Editing an antibody Fv against an XRE family transcriptional regulator

The starting design is an antibody Fv that rests its third heavy-chain loop and all three light-chain loops on an XRE family transcriptional regulator from Bacillota. Every structure and binding outcome here is computed, and none is measured.

Target, possibly one domain of the protein: MSSTNYDTAKIKLERARQGKSIVQLAEEANLSPKTVIRIEHNKVIPRPQTVGKIAAALGKDIEEFIILETD

Starting design: VH: QVELVQSGAEVKKPGESLKISCKGSGYTFTNHSIGWVRQAPGKGLEWMGIIKPSRGTTRYSPSFQGQVTISADKSISTAYLQWSSLKASDTAMYYCARGAEGSFVTYYDYWGQGTLVTVSS VL: DIALTQPASVSGSPGQSITISCTGTSSDIGNYDFVSWYQQHPGKAPKLMIYEVDQRPSGVSNRFSGSKSGNTASLTISGLQAEDEADYYCSSVRIRERITVFGGGTKLTVL

Here is the predicted structure of the unmutated complex.
């Protein structure tokens, strides 16, 4: 029932652009590798804090990955 | 055990400067932001701003931009809130609070005990 | 400016359930999951009760729950107890400005 949308394809692409494995990203973000896999494959709607930790590990601000509404 | 300990109460006159502190312990200081929140006597909570100690980056509420300075010294796990010239309207309780881990903070999980600042002639 | 609207006060009797509302804009509440709730007893620092709309931190009683519908977030306290008497604040983030906003606060009285 989450109302927040994330660009998970962009998360995956940025991880790949930086040459990081899923395990490396998970370690740097203090997350399990399973969590990162599920997010990249759209198997779970991630929490804001979870995406914030991924963004920090990628050296990015969260708004790179949040799909902002146009209201 | 996560703890934020703030400096003691201050009694000041208008025009004086002041720098109050918030020391974090029991966690990796640079993994979390520190926010500052004001509460005037009998009033609600007002968010003033936040600092990411790892990079020293800050963001202020529009109401407080240019009115205070937020800083940190990560070598001693301490954040600061500073005024160059206090006004009577600055009389309030000031809290520091630890933001959630990550680059985006939507909540504050641990709070300092507060620093009462009284500014009067 | 108060960005989020809360009732000034609510009351209930021991054992009852009560709900505190927090109404904002779609940008502050409806479109995103950034709402948190804080309890503040007189003379004490605020304590986080709910984060990300409906998540309860470790150590917070399961009598406290959160939800939202449209632009209104709600804190529900079941099995009301005397110790629940306090001020309650909702909070959210304005993502485009990257600032935190608080509601005006609600005084809960347990009768």
């Amino acid at each position: 029932m989450s109302s927040t949308n994330y660009d998970t394809a962009k998360i995956k692409l940025e991880r790949a652009r930086q040459g990081k494995s899923i395990v490396q990203l998970a370690e740097e973000a203090n997350l399990s590798p399973k969590t990162v896999i599920r997010i990249e494959h759209n198997k779970v709607i991630p929490r804001p804090q979870t995406v914030g930790k991924i963004a920090a590990a990628l050296g990015k601000d969260i708004e790179e990955f949040i799909i902002l509404e146009t209201d | 055990q996560v703890e934020l300990v703030q400096s003691g109460a201050e009694v000041k006159k208008p025009g004086e400067s002041l720098k109050i502190s918030c020391k974090g312990s029991g966690y990796t200081f640079t993994n979390h932001s520190i926010g500052w929140v004001r509460q005037a006597p009998g009033k609600g909570l007002e968010w003033m701003g936040i600092i990411k100690p790892s990079r020293g980056t800050t963001r202020y509420s529009p109401s407080f931009q240019g009115q205070v300075t937020i800083s940190a010294d990560k070598s001693i796990s301490t954040a600061y809130l500073q005024w160059s010239s206090l006004k009577a309207s600055d009389t309030a309780m000031y809290y520091c609070a630890r933001g959630a881990e990550g680059s985006f903070v939507t909540y504050y999980d641990y709070w300092g005990q507060g620093t009462l600042v009284t500014v009067s002639s | 400016d108060i960005a989020l609207t809360q009732p000034a006060s609510v009351s209930g009797s021991p054992g009852q359930s009560i709900t505190i509302s927090c109404t904002g804009t779609s940008s502050d509440i409806g479109n995103y999951d950034f709402v948190s709730w804080y309890q503040q007893h007189p003379g004490k620092a605020p304590k986080l009760m709910i984060y990300e709309v409906d998540q309860r931190p470790s150590g917070v009683s399961n009598r406290f729950s959160g939800s939202k519908s449209g632009n209104t977030a709600s804190l529900t306290i079941s099995g009301l107890q005397a110790e629940d008497e306090a001020d309650y604040y909702c909070s959210s983030v304005r993502i485009r400005e990257r600032i935190t906003v608080f509601g005006g606060g609600t005084k809960l009285t347990v009768l």

Binder residues are labelled heavy or light, and all others belong to the target. Numbering runs sequentially along each chain and follows no antibody scheme.

At the outset, CDR-H3 lies along the target's helical residues Q49, G52, K53 and A56 and reaches I62. CDR-L1 meets the N-terminal S2, S3 and T4, CDR-L2 sits by R47 and P48, and CDR-L3 faces the stretch from D61 to E69.

1. Problem: Would heavy S103->K hurt the binder's grip on the target? Solution: Yes, predicted binding is far weaker. In CDR-H3, the serine hydrogen-bonds to the backbone of target G52 and rests against A56. The lysine variant yields no reliable pose, so its contacts are unknown, but a long, charged side chain may not fit so close to the helix. The starting design remains the running best.

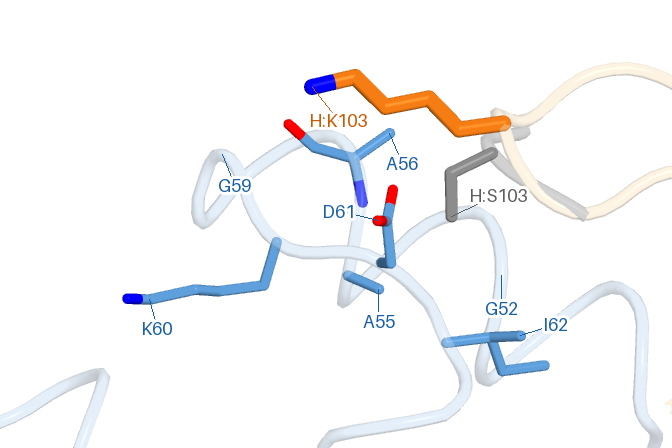
Heavy S103->K is overlaid on the earlier pose near target G52 and A56, with the old side chain gray, the new one orange and target residues blue. Only one of the repeated predictions is pictured each time, with dashes for its possible hydrogen bonds; some don't hold up in repeat predictions, and the text doesn't count them.

2. Problem: Does light E52->R make the binder bind better? Solution: No, it is predicted to bind far worse. This CDR-L2 glutamate forms a salt bridge with target R47, touches P48 and hydrogen-bonds to the backbone of Q49. The variant cannot be placed with confidence, plausibly because arginine turns attraction to R47 into repulsion. Glutamate stays.

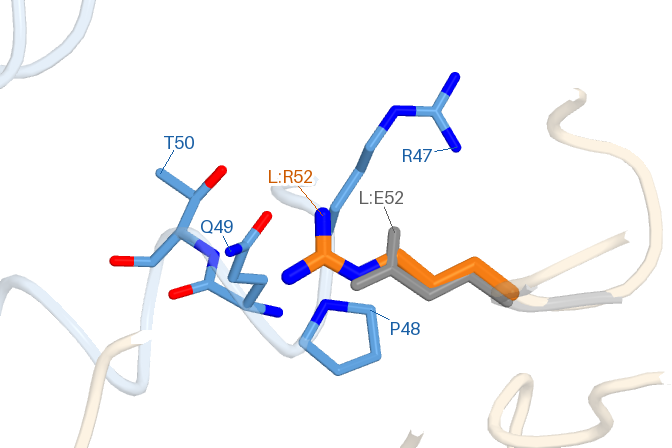
Light E52->R is overlaid on the earlier pose beside target R47, P48 and Q49.

3. Problem: Would dropping heavy Y107->W mean missing a better binder? Solution: Yes, predicted binding improves, and this variant becomes the running best. The CDR-H3 tyrosine hydrogen-bonds to target Q49, whereas tryptophan lies against both P48 and Q49. Its broader ring probably suits this surface better than a hydroxyl does. Other contacts shift too: heavy V105 takes over from heavy F104 against target I62, light Y32 reaches I66, and light R98 loses its salt bridge to D61.

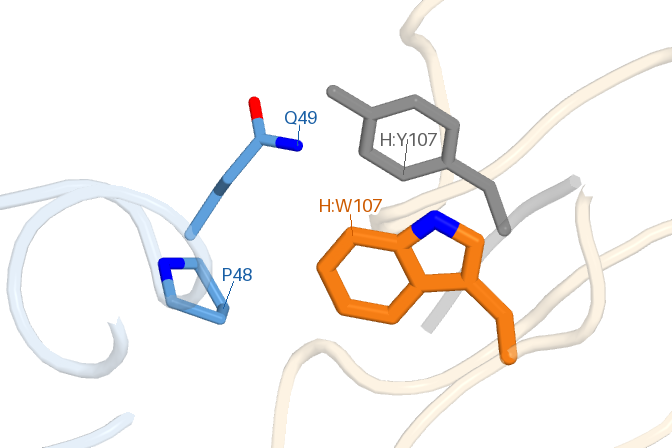
Heavy Y107->W is shown with target P48 and Q49.

4. Problem: Would light R98->K weaken the hold on the target? Solution: No, binding is expected to hold steady. Either residue at this CDR-L3 position leans on target E63 and forms a salt bridge with it, suggesting that either positive group serves. The running best is unchanged.

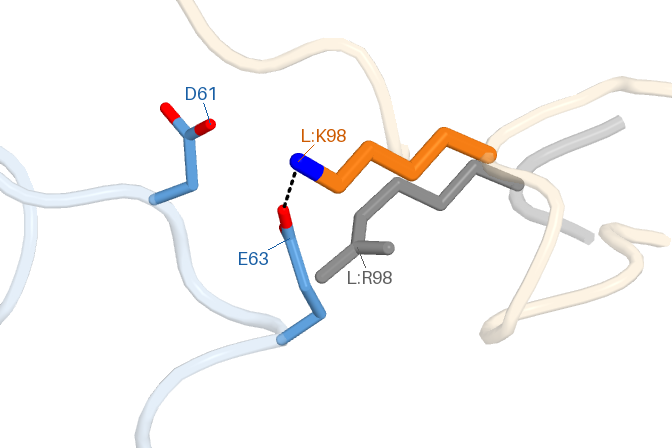
Light R98->K is shown with target D61 and E63.

5. Problem: Does heavy G102->R improve binding? Solution: No, predicted binding stays about the same. The CDR-H3 glycine only grazes target D61, while arginine forms a salt bridge with it. Meanwhile, target R47 loses a salt bridge to light D54 and gains a hydrogen bond from light Q55, so the changes may cancel. The edit is not kept.

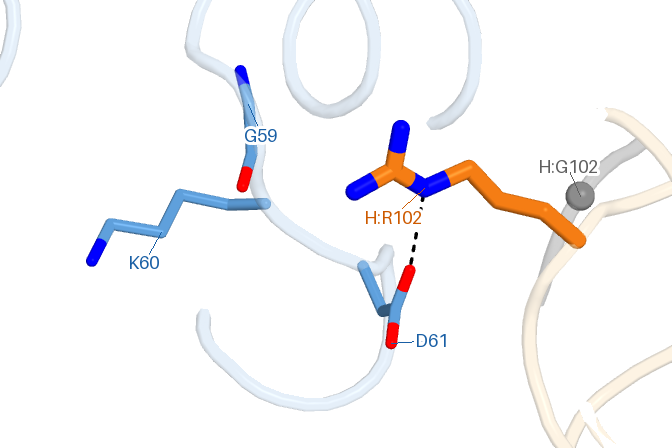
Heavy G102->R appears beside target G59, K60 and D61.

6. Problem: Would passing over heavy T106->G mean losing a better binder? Solution: Yes, it binds better in the prediction and becomes the running best. Threonine has no lasting target contact and glycine merely brushes E63, so the benefit seems indirect. Glycine may let CDR-H3 settle differently: heavy G102 gains a backbone-to-backbone hydrogen bond with target I62, heavy E101 meets A56 and heavy F104 meets D61, although heavy V105 leaves I62.

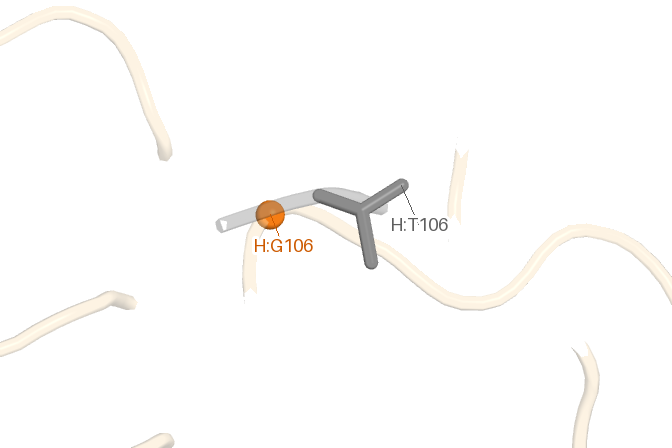
Heavy T106->G is shown with no target residue near enough to draw.

7. Problem: Would light Q55->R loosen the binder's grip? Solution: No, modelled binding is about the same. Both side chains lie against target R47 from CDR-L2. Arginine brings a like charge close to it at no evident cost, which suggests that charge matters little here. The running best keeps glutamine.

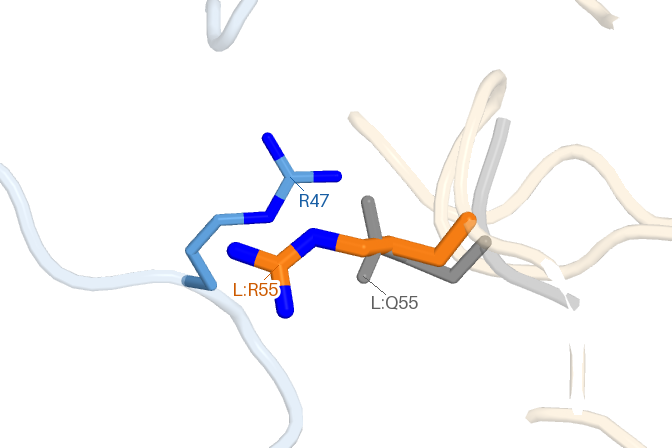
Light Q55->R appears beside target R47.

8. Problem: Does light F34->V give tighter binding? Solution: No, predicted binding falls sharply. The CDR-L1 phenylalanine contacts target P48, I62 and I66, which together make a hydrophobic patch. No dependable pose emerges with valine, which is also hydrophobic but probably too short to span the patch. Phenylalanine stays.

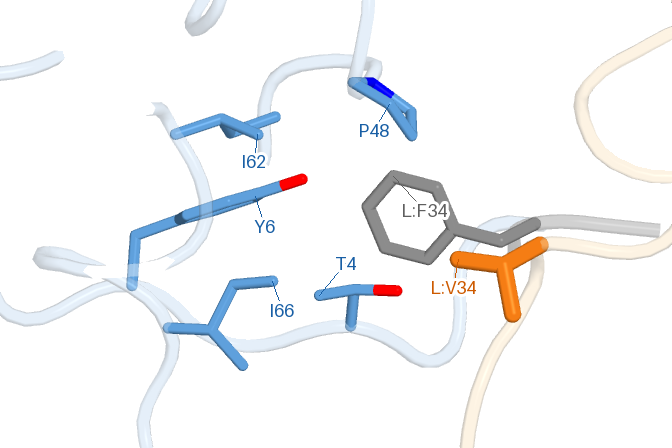
Light F34->V is overlaid on the earlier pose among target P48, I62 and I66.

9. Problem: Would leaving out light D33->N mean missing a better binder? Solution: No, computed binding declines, so it is left out. The CDR-L1 aspartate hydrogen-bonds to target S2, S3 and T4. Asparagine still touches S3, but its hydrogen bonds, to S2 and T4, now all involve backbone atoms, and light K68 loses its bond to S3. A carboxylate, with both oxygens accepting hydrogen bonds, seems better suited to these hydroxyl-bearing residues than an amide.

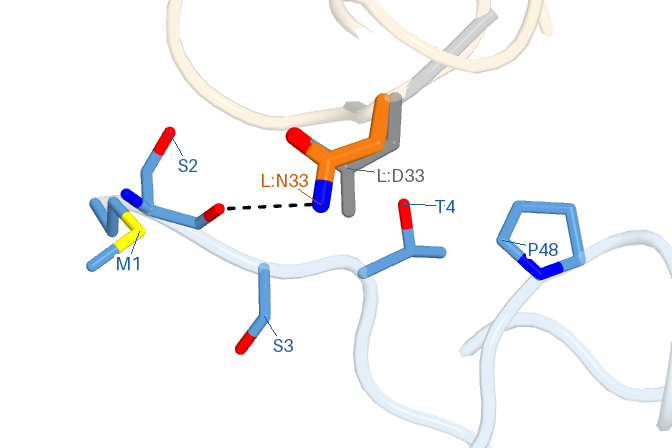
Light D33->N is shown with target S2, S3 and T4.

10. Problem: Would light E52->D hurt binding? Solution: Yes, it is predicted to weaken it. Aspartate keeps the contact with target P48 and the bond to the Q49 backbone, but loses both the salt bridge and the backbone hydrogen bond to R47. Heavy W107 also comes away from P48 and Q49. The charge is unchanged, so shorter reach is the likely cause. Glutamate is retained.

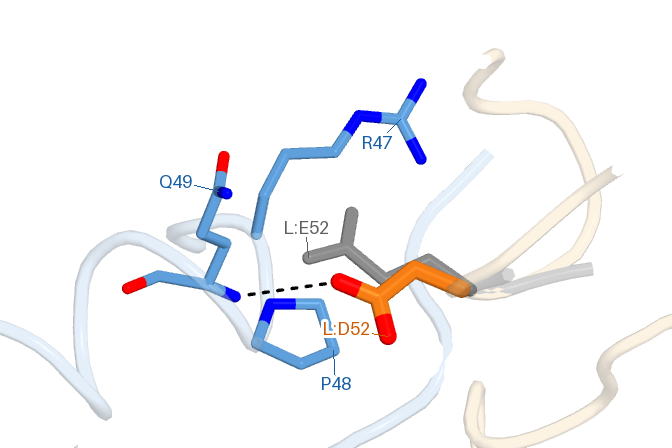
Light E52->D appears beside target R47, P48 and Q49.

11. Problem: Does heavy G102->V strengthen binding? Solution: No, the prediction is far worse, and glycine stays. Valine rests on target A56, but the backbone pairing with I62 disappears, as do hydrogen bonds from heavy S103 and heavy F104 to E63. Arginine is tolerated here in variant 5, before that pairing forms, so the trouble may lie in valine's branched shape or in the demands of the resettled loop.

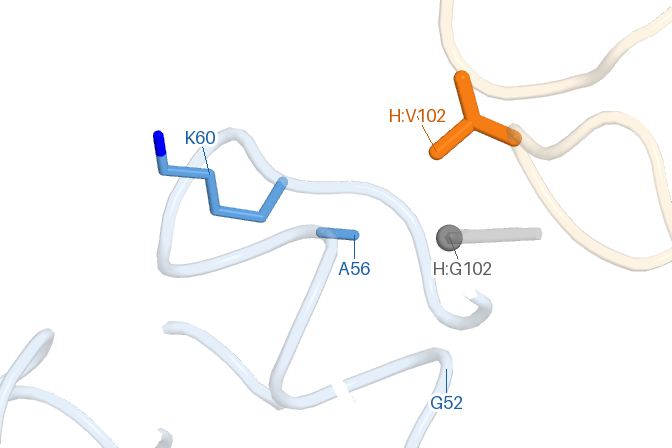
Heavy G102->V is shown with target G52, A56 and K60.

12. Problem: Would skipping the combination of light Q55->R, light V93->A and light R98->K mean missing a better binder? Solution: Yes, predicted binding improves, and all three edits enter the running best. Light R55 still lies against target R47, now with a like charge, and light K98 still touches E63. Light position 93, in CDR-L3, has no stable target contact before or after. Elsewhere, heavy S103 trades a hydrogen bond to E63 for packing against I62, and heavy F104 settles against E63. These small shifts do not clearly explain the gain. The edits at light 55 and 98 are each neutral alone, but light V93->A is not tested separately, so no single edit earns the credit.

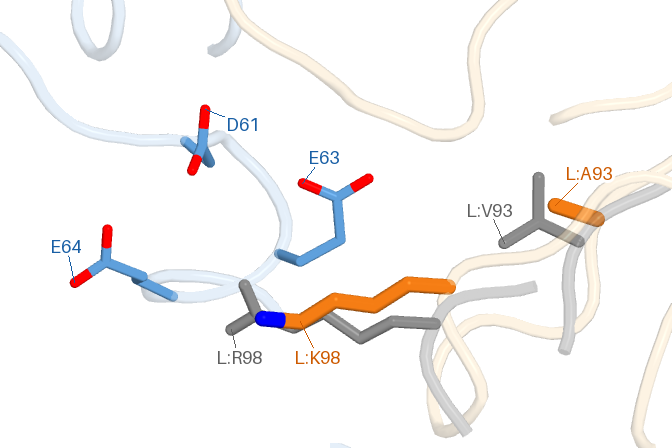
Light R98->K and light V93->A are shown with target D61, E63 and E64.

13. Problem: Would light E52->I weaken the grip? Solution: Yes, modelled binding drops steeply, and the edit is set aside. Isoleucine presses against target P48 and Q49, but the salt bridge to R47 and the hydrogen bonds to R47 and Q49 are gone. Heavy W107 also loses P48. Nonpolar packing apparently cannot replace glutamate's polar contacts.

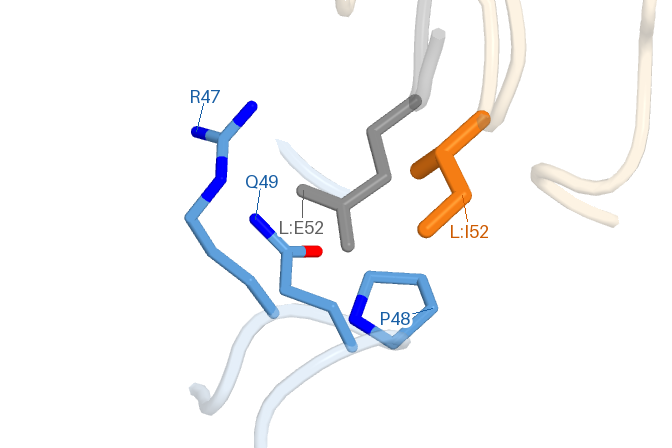
Light E52->I appears beside target R47, P48 and Q49.

14. Problem: Does light E52->Y make for a better binder? Solution: No, it is expected to bind much more weakly. Tyrosine touches target P48 and finds a hydrogen bond to Y6, but gives up R47. Light D54 loses its own salt bridge to R47, and light F34 leaves P48. New contacts, including light Y51 with Q49 and light K98 with D61, do not appear to compensate. The running best stands.

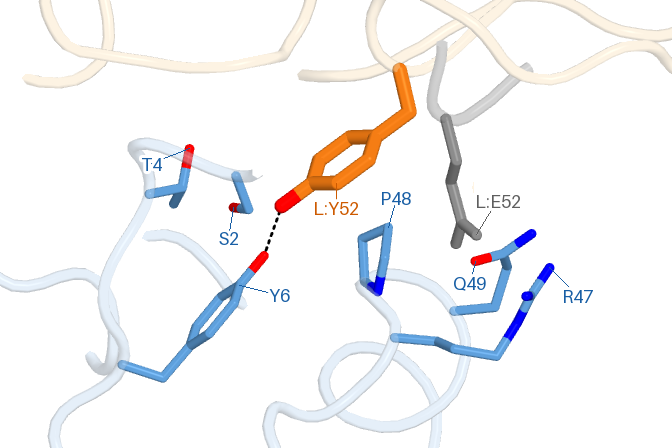
Light E52->Y is shown with target Y6, R47, P48 and Q49.

15. Problem: Would discarding the variant with heavy V105->Y, heavy W107->L and light I95->Y mean losing a better binder? Solution: No, its predicted binding is far poorer, and it is discarded. In the running best, heavy V105 holds target E63 through packing and a backbone hydrogen bond, heavy W107 covers P48 and Q49, and light I95 in CDR-L3 sits on I66 and L68. The variant has no trustworthy pose. The tyrosines may crowd their sites, or leucine may cover too little, but the effects cannot be separated.

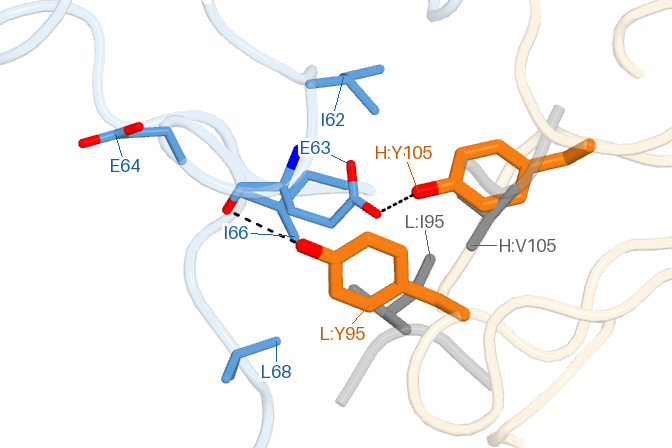
Light I95->Y and heavy V105->Y appear with target E63, I66 and L68.

16. Problem: Would heavy S54->G, heavy E101->P and light R55->E together hurt binding? Solution: Yes, computed binding weakens, and none is kept. Light E55 replaces a like-charge contact with a salt bridge to target R47, which looks favorable. Heavy position 54, in CDR-H2, makes no consistent contact either way, and heavy position 101 only skims the helix around G52 and K53. The contacts do not explain the decline, though proline or glycine could alter loop flexibility.

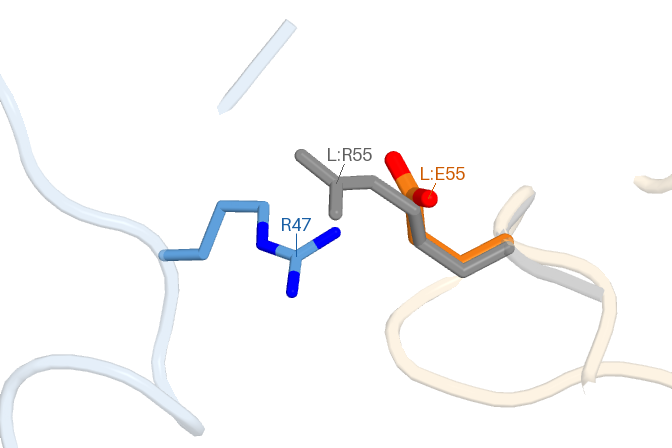
Light R55->E appears beside target R47.

17. Problem: Does combining heavy R55->K, heavy V105->L and light D54->Y improve binding? Solution: No, predicted binding is far worse, and the running best is unchanged. Heavy K55 in CDR-H2 hardly reaches target G59, like the arginine, and heavy L105 preserves valine's contacts with E63. In CDR-L2, light Y54 gives up a salt bridge to R47 for a faint contact with M1, while light E52 loses its backbone bond to R47. A disturbed R47 site is a plausible cause, but the edits are not isolated, and variant 5 loses the same bridge without net harm.

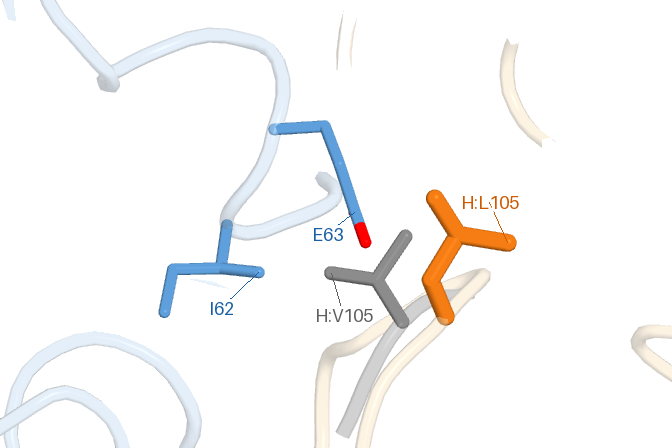
Heavy V105->L is shown with target I62 and E63.

The overall best is variant 12, carrying heavy T106->G, heavy Y107->W, light Q55->R, light V93->A and light R98->K. It is predicted to bind far better than the starting design, with moderate confidence in the modelled interface.

Final design: VH: QVELVQSGAEVKKPGESLKISCKGSGYTFTNHSIGWVRQAPGKGLEWMGIIKPSRGTTRYSPSFQGQVTISADKSISTAYLQWSSLKASDTAMYYCARGAEGSFVGWYDYWGQGTLVTVSS VL: DIALTQPASVSGSPGQSITISCTGTSSDIGNYDFVSWYQQHPGKAPKLMIYEVDRRPSGVSNRFSGSKSGNTASLTISGLQAEDEADYYCSSARIREKITVFGGGTKLTVL

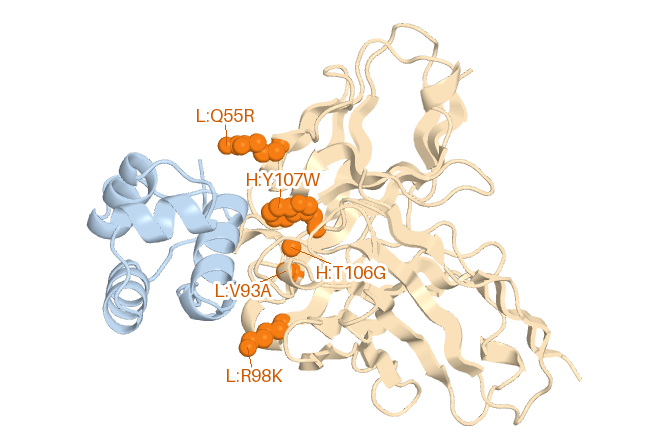
The whole final complex is shown with the target pale blue, the binder pale orange and the side chains that differ from the start as orange spheres.

What does this target want from a binder? On the light chain, the predictions favor glutamate at 52, which has both the charge and the reach for target R47; aspartate does worse, and arginine, isoleucine and tyrosine far worse. They also favor aspartate at light 33 for target S2, S3 and T4, and a large hydrophobic ring at light 34 over P48, I62 and I66. Light 55 accepts glutamine or arginine, and light 98 accepts arginine or lysine.

On the heavy chain, the predictions favor tryptophan at 107 against target P48 and Q49, and glycine at 106 and 102, in a loop whose backbone bonds to I62 and E63. They argue against lysine in place of the small serine at heavy 103, valine at heavy 102, shrinking light F34 and neutralizing light D33. An added salt bridge is no assurance of improvement: the predicted gains come instead with broader packing and a CDR-H3 that appears to fit the target more closely.